The target is a DUF4404 domain-containing protein from Planctomycetota. Its site is largely helical, with hydrophobic side chains bordered by charged and polar ones.

Target sequence: MDKNRVRDALHTLQAELSCANTLDDASRQSLLATIADIHRQLEAGDDLPAAESESLGGKLQDSILEFEAEHPQVTAAVNQVAAALANLGI

The starting design is a 64-residue minibinder with two helices: MPSPSEKTRAYRRILRRLREVSRLLRELRRENPDDPRESRRLRRIERAVPFMAAFVLLLARSAQ

Backbone model:
């Protein structure tokens, strides 16, 4: 399998997020920025220094942390959902 | 203005596409196991997808 299938899937996701009227602008931009970072990592090869020490979705992690600070009762649910999605391949 | 069921469908479509991206990244990584720099890069990308899915699920729950 080549990278073109991944690029096509990312383009489809990007289009869906850009047109989704269910998202507020801040949330949309956080997700689109993560997709842009994924595109850079997929294409750039070896030019990204120390990216292993910072997660690719660092801005997205900040948005999740801000949401958790505003809604402290949901922190366990968010971590549980993230772990479940990783385990199930979502 | 989207109705509650339209919002649910939109979030479900986004989650489905994230699942597809995750699957394709895993397949790409498995096809090139002998390139450790490429494998490390693909694993890093693959790790970002669950955070995106968690954020989308968080947003979907707050819209209820």
């Amino acid at each position: 399998m080549d990278k073109n299938r991944v690029r096509d899937a990312l383009h489809t996701l990007q289009a869906e997020l850009s047109c989704a009227n269910t998202l507020d602008d801040a949330s949309r931009q956080s997700l689109l920025a993560t997709i842009a970072d994924i595109h850079r990592q997929l294409e750039a090869g070896d030019d990204l220094p120390a990216a292993e020490s910072e997660s690719l979705g660092g801005k997205l992690q900040d948005s999740i942390l801000e949401f958790e600070a505003e809604h402290p009762q949901v922190t366990a649910a968010v971590n549980q959902v993230a772990a479940a999605l990783a385990n199930l391949g979502i | 203005m989207p109705s509650p069921s339209e919002k649910t469908r939109a979030y479900r479509r986004i989650l489905r596409r994230l699942r597809e991206v995750s699957r394709l990244l895993r397949e790409l990584r498995r096809e090139n196991p002998d390139d450790p720099r490429e494998s490390r890069r693909l694993r890093r990308i693959e790790r970002a997808v669950p955070f995106m899915a968690a954020f989308v699920l968080l947003l979907a729950r707050s819209a209820q």

Binder helix 1 runs along the target from D2 to T22, while helix 2 meets a mostly nonpolar surface including target L31, I38, I64 and F67. Every structure and outcome here is a computed prediction, not a measurement. Each design mutates the incumbent, the best binder so far.

## Design 1

What do E31A, I45V and F55L do? Binder E31 grazes the target's N-terminus, I45 contacts target I38, Q41, L42 and L56, and F55 sits among target S27, L31, L60, S63 and I64.

Result: The design ranks far worse, with no reliable binding pose. Shrinking two interface side chains together may loosen the packing, but neither change is isolated.

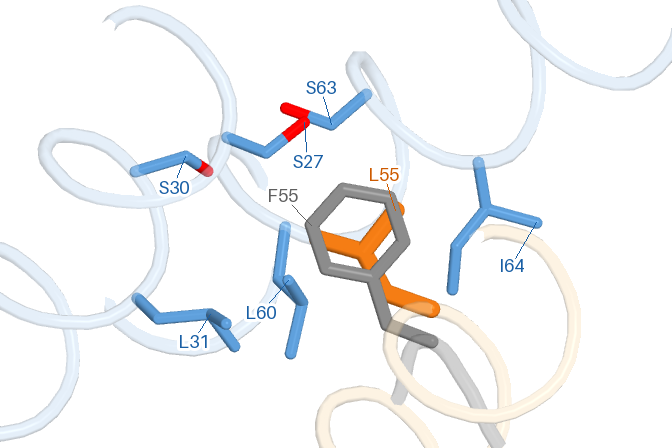
F55L, with the old side chain gray, the new one orange, and target residues including L31 and I64 blue. Only one of the repeated predictions is pictured each time, with dashes for its possible hydrogen bonds; the text goes by what most predictions agree on, which may be fewer bonds.

## Design 2

How do P2E, A54N and L59F fare? Binder P2 touches target T22, A54 brushes target V81 and L85, and L59 rests on target S27.

Result: The predicted effect is strongly negative, and the binder's placement is uncertain. Polar asparagine may suit its hydrophobic neighbours poorly, or phenylalanine may crowd target S27.

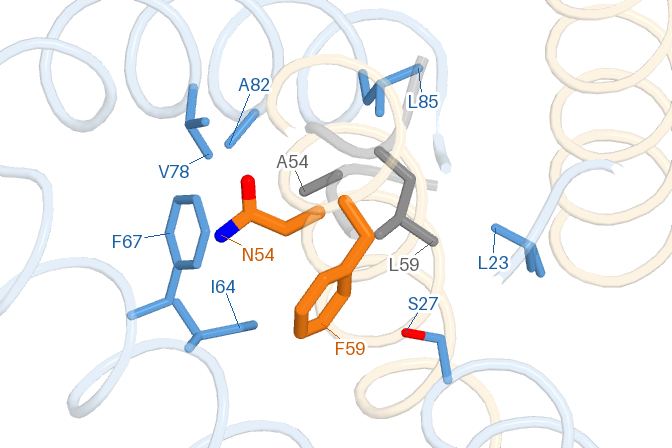
L59F and A54N, with target S27, F67 and L85.

## Design 3

What follows from L25I, V49I and L58V? Binder L25 contacts target V6, V49 has no consistent partner, and L58 meets target F67 and V78.

Result: The ranking is about unchanged, so the starting design remains the incumbent. Binder I25 and V58 keep the old contacts, and V58 adds target V74, though losses elsewhere include binder R13's salt bridge to target E16. Preserving hydrophobic character probably explains the tolerance.

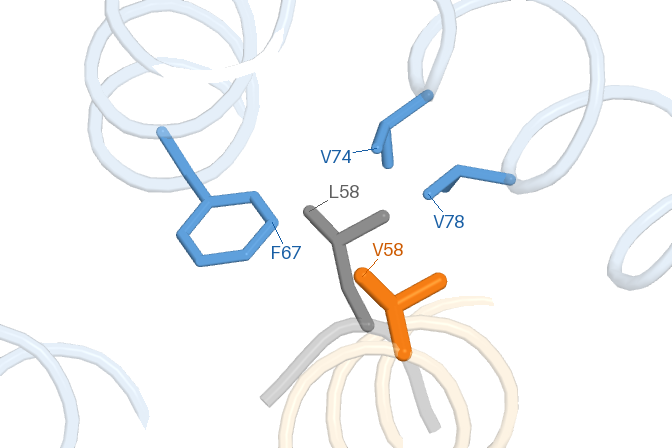
L58V, with target F67, V74 and V78.

## Design 4

What about K7R, Y11R and F55E? Binder K7 and Y11 lie against target T22, Y11 hydrogen-bonding to its backbone, while F55 occupies the patch around target L31.

Result: This is a far poorer predicted binder, without a dependable pose. Burying glutamate among nonpolar residues is a likely cost, as is losing the tyrosine.

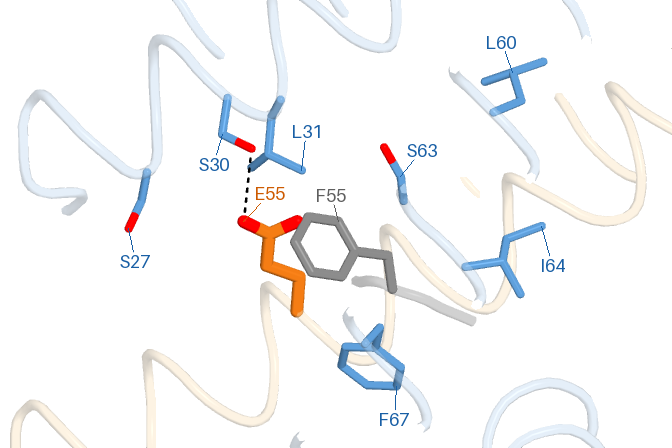
F55E, with target L31, L60 and I64.

## Design 5

What happens with R17L, L28Q and R37D? Binder R17 lies along target T12 and L13 and forms a salt bridge with E16. Binder L28 touches target D2 and K3, and R37 has no stable contact.

Result: The set is predicted to be severely damaging, and no clear complex emerges. Leucine cannot replace the salt bridge, which may contribute.

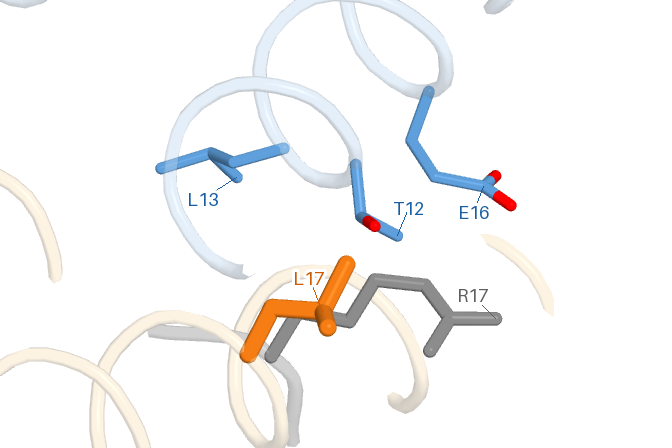
R17L, with target T12, L13 and E16.

## Design 6

How does the binder respond to V21L, R41V and F55D? Its V21 contacts target A9 and L10, R41 hydrogen-bonds to the backbone of target Q41 near the like-charged target K3, and F55 covers target L31 and I64.

Result: It ranks far worse and cannot be placed confidently. Stripping water from aspartate in a hydrophobic patch probably outweighs any relief of charge repulsion.

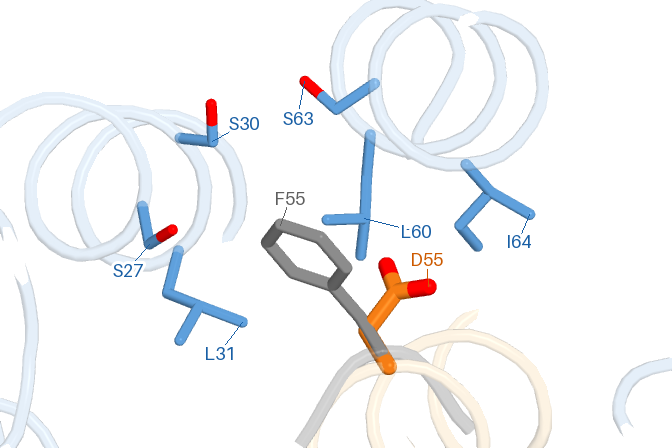
F55D, laid onto the earlier design's pose, with target L31, L60 and I64.

## Design 7

What comes of L28H, F51Y and F55K? Binder L28 meets target D2 and K3, F51 meets target Q61, and F55 lies against target L31, L60 and I64.

Result: A large negative effect is predicted, with the pose unresolved. All three mutations add polarity, and lysine's charge seems especially ill suited to its nonpolar surroundings.

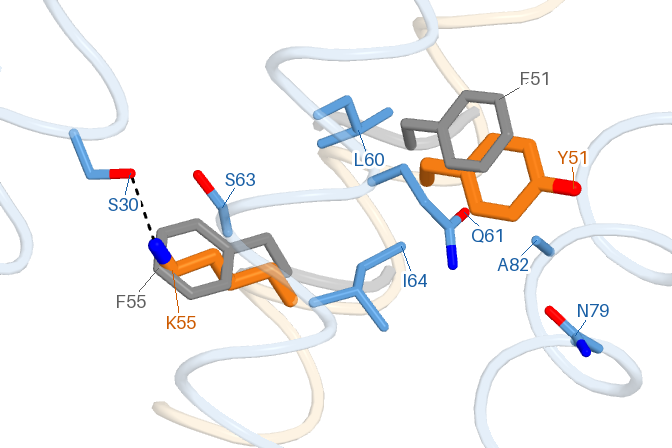
F55K and F51Y, with target L60, Q61 and I64.

## Design 8

Where do L24M, E27Y and L28F lead? Binder L24 rests on target R5 and V6, E27 forms a salt bridge with that arginine, and L28 touches target D2 and K3.

Result: The design ranks far below the incumbent and lacks a convincing pose. Tyrosine removes the pairing charge, and larger side chains may crowd this end of helix 1.

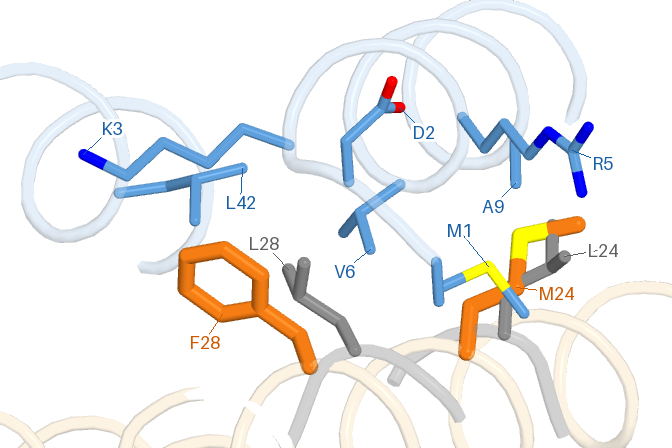
L28F and L24M, with target D2, K3, R5 and V6.

## Design 9

What is the effect of V21Y, R40H and L58M? Binder V21 fits against target A9 and L10, R40 has no regular partner, and L58 contacts target F67 and V78.

Result: The variant is a poorer predicted binder, and its placement is unclear. Tyrosine may be too large for the space valine fills.

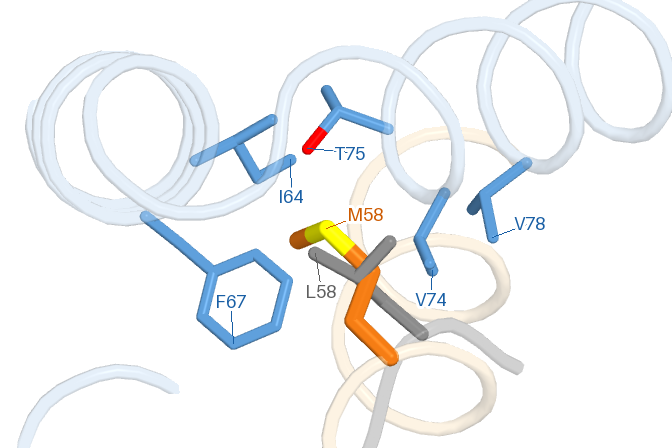
L58M, with target F67, V74 and V78.

## Design 10

How do R17K, R37K and L57G compare with the incumbent? Binder R17 touches target T12 and L13 and pairs with E16, R37 has no lasting contact, and L57 covers target V81 and L85.

Result: The design ranks worse. Binder K37 gains a salt bridge to target D46, but K17 loses the one to target E16, G57 makes no stable contact, and S62 leaves target F67. The new charge pair apparently cannot offset these losses, and glycine may also destabilize the helix.

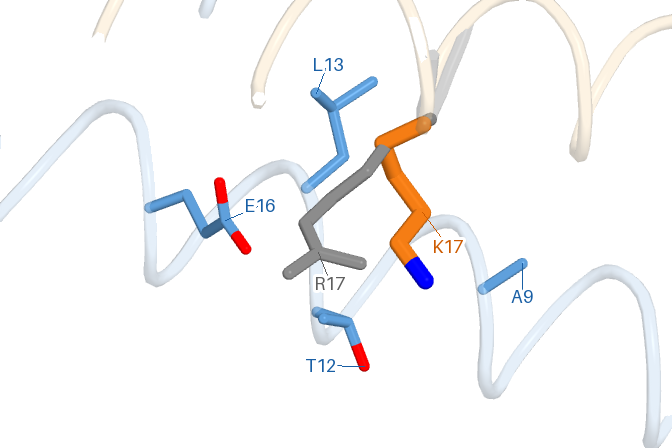
R17K, with target T12, L13 and E16.

## Design 11

What do S22D, R37A and F55L bring? Binder S22 just reaches target I90, R37 has no steady partner, and F55 sits by target L31, L60 and I64.

Result: Together they are predicted to be highly damaging, leaving no trustworthy pose. Aspartate may be unwelcome beside the target's hydrophobic C-terminal residue and its carboxylate, but the contacts do not settle the cause.

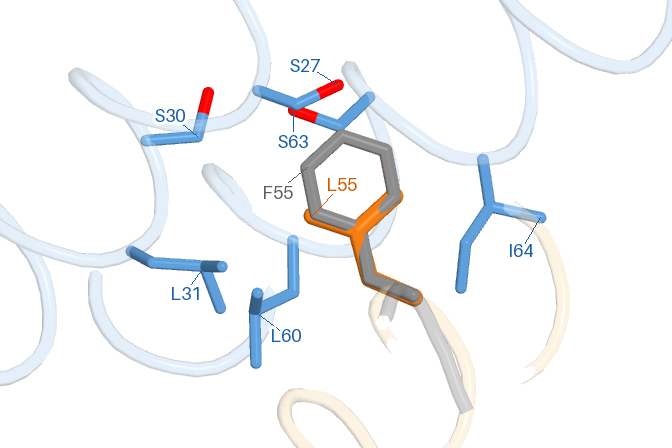
F55L, with target S27, L31 and I64.

## Design 12

What about R19N, L25Y and A54S? Binder R19 leans on target I90, L25 contacts target V6, and A54 skims target V81 and L85.

Result: The ranking is far worse and the binding geometry uncertain. Asparagine may be too short to keep arginine's contact, while tyrosine may crowd target V6.

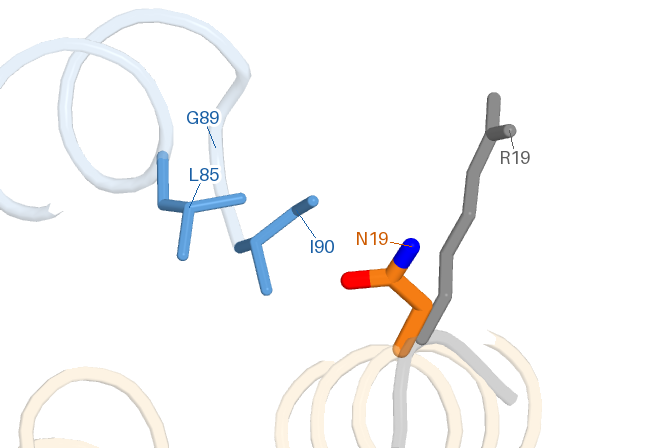
R19N, with target L85, G89 and I90.

## Design 13

How do P2Q, R17N and F55M perform? Binder P2 touches target T22, R17 pairs with target E16, and F55 fills the patch around target L31 and I64.

Result: They give a much poorer predicted binder with no settled pose. Methionine remains hydrophobic, so losing arginine's reach and charge is a plausible cause, though unproven.

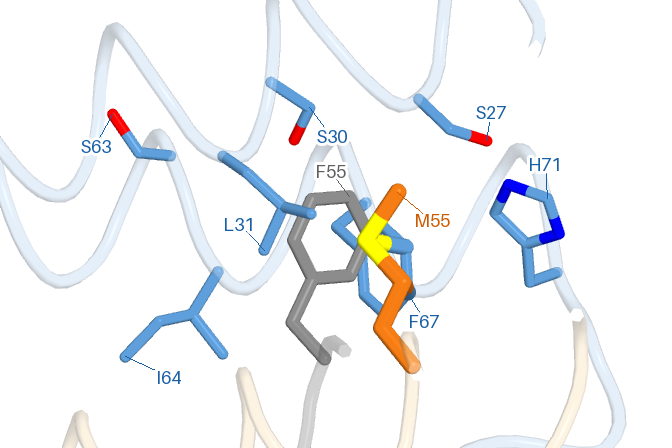
F55M, with target L31, I64 and F67.

## Design 14

What happens with L24A, P50G and L59H? Binder L24 contacts target R5 and V6, P50 grazes target L85, and L59 rests on target S27.

Result: The design ranks better and becomes the incumbent, carrying all three mutations forward. Binder A24 keeps leucine's partners, G50 has no stable contact, and H59 hydrogen-bonds to target S27. Binder V21 gains target L13 and L28 gains target V6, while E38 loses its salt bridge to target K3. Alanine may let helix 1 settle closer, histidine suits a hydroxyl partner, and removing proline may relax helix 2, but their contributions cannot be separated.

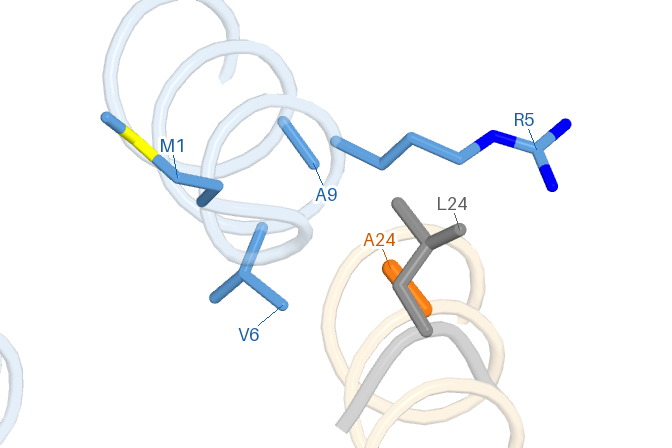
L24A, with target R5, V6 and A9.

## Design 15

What follows from A10S, I14F and R44W? Binder A10 touches target T22, I14 meets target L17, and R44 hydrogen-bonds to the backbone of target S53.

Result: Against the new incumbent, the predicted effect is strongly negative, with no reliable pose. The aromatic rings may not fit, and tryptophan may forfeit the hydrogen bond.

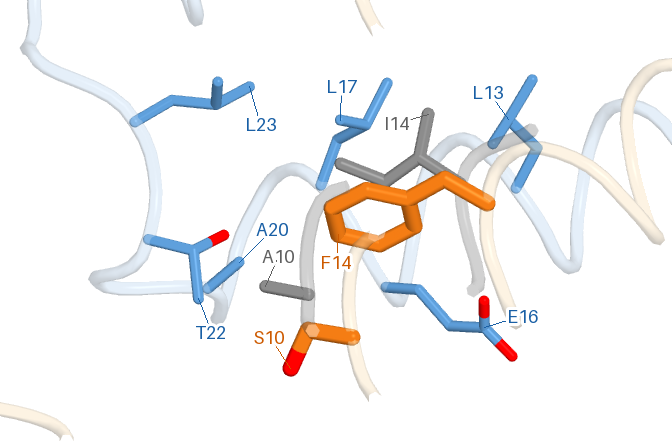
I14F and A10S, with target L17 and T22.

## Design 16

Where do I14M, E31Y and L58Q lead? Binder I14 contacts target L17, E31 lies near the like-charged target D2, and L58 nestles among target I64, F67 and V78.

Result: This design ranks far worse, its placement unresolved. Glutamine probably matches the hydrophobic cluster poorly, and methionine may pack less neatly than isoleucine.

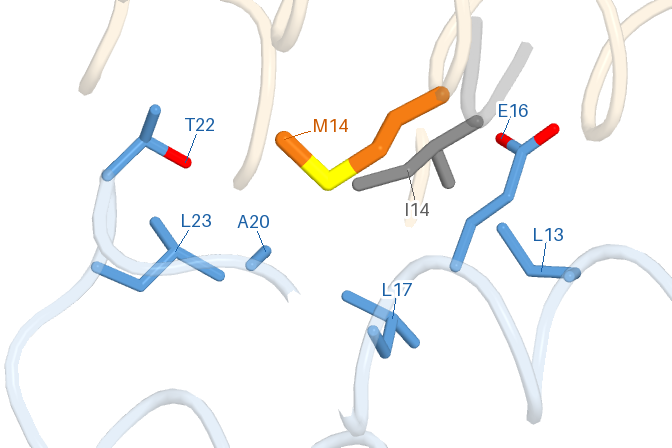
I14M, with target L13, L17 and L23.

## Design 17

What comes of A10M, R13E and R17H? Binder A10 meets target T22, R13 forms a salt bridge with target E16, and R17 lies along target T12, L13 and E16.

Result: The combination is predicted to be very damaging, and no clear pose emerges. Reversing the charge at binder position 13 likely turns attraction to target E16 into repulsion.

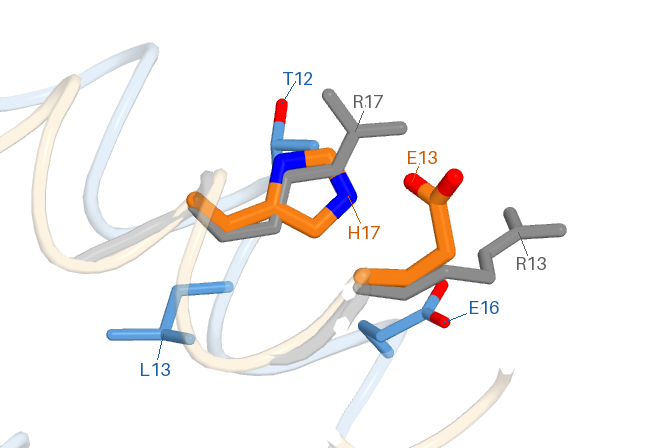
R17H and R13E, with target T12, L13 and E16.

## Design 18

How do A10S, F55L and S62A fare? Binder A10 touches target T22, F55 contacts target S27, L31, L60, S63 and I64, and S62 brushes target F67.

Result: This is a far better predicted binder and becomes the incumbent. Binder S10 hydrogen-bonds to target T22, L55 trades target L60 and S63 for F67, and A62 also settles against that ring. Elsewhere, binder R26 hydrogen-bonds to the backbone of target G89, L57 gains target L85 and H59 gains target L23, while R17 loses target E16 and V56 loses target L31.

The added hydrogen bonds and packing around target F67 plausibly explain the gain. F55L and A10S also appear in designs that rank far worse, so either their companions there do the harm or their value depends on context.

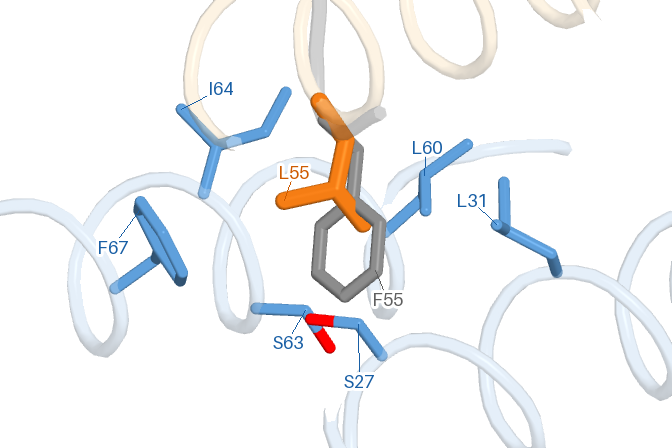
F55L, with target S27, L31, I64 and F67.

## The best design

Design 18 is the best overall, ranking far better than the start with a confidently predicted interface. It carries A10S, L24A, P50G, F55L, L59H and S62A.

Final sequence: MPSPSEKTRSYRRILRRLREVSRALRELRRENPDDPRESRRLRRIERAVGFMAALVLLHARAAQ

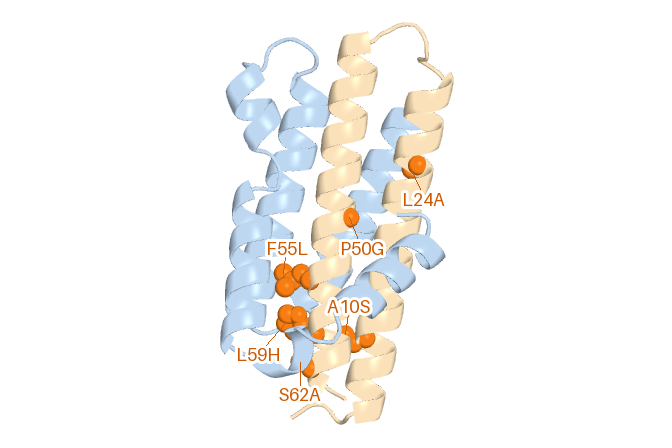
The whole final complex, with the target pale blue, the binder pale orange, and side chains that differ from the start as orange spheres.

## What does this target want from a binder?

The predictions favor a hydrophobic face on helix 2, where binder I45, F51, M52, L55, L57, L58 and A62 cover the surface around target L31, I38, I64, F67 and L85. On helix 1 they favor aliphatic side chains at binder I14, L18, V21, L25 and L28, with a small alanine at 24.

Polar residues are favored where they have partners. Binder R13, E27 and R37 pair with target E16, R5 and D46, respectively, while binder S10 and Y11 hydrogen-bond to target T22 and binder H59 to target S27. Binder R17 also seems worth keeping, since every design replacing it ranks worse.

Because mutations always come in groups, single-position rules remain inferences. The predictions argue against charge at binder position 55, an acid at 13, glycine at 57, glutamine at 58, and aromatic bulk at 14, 21, 25 or 28.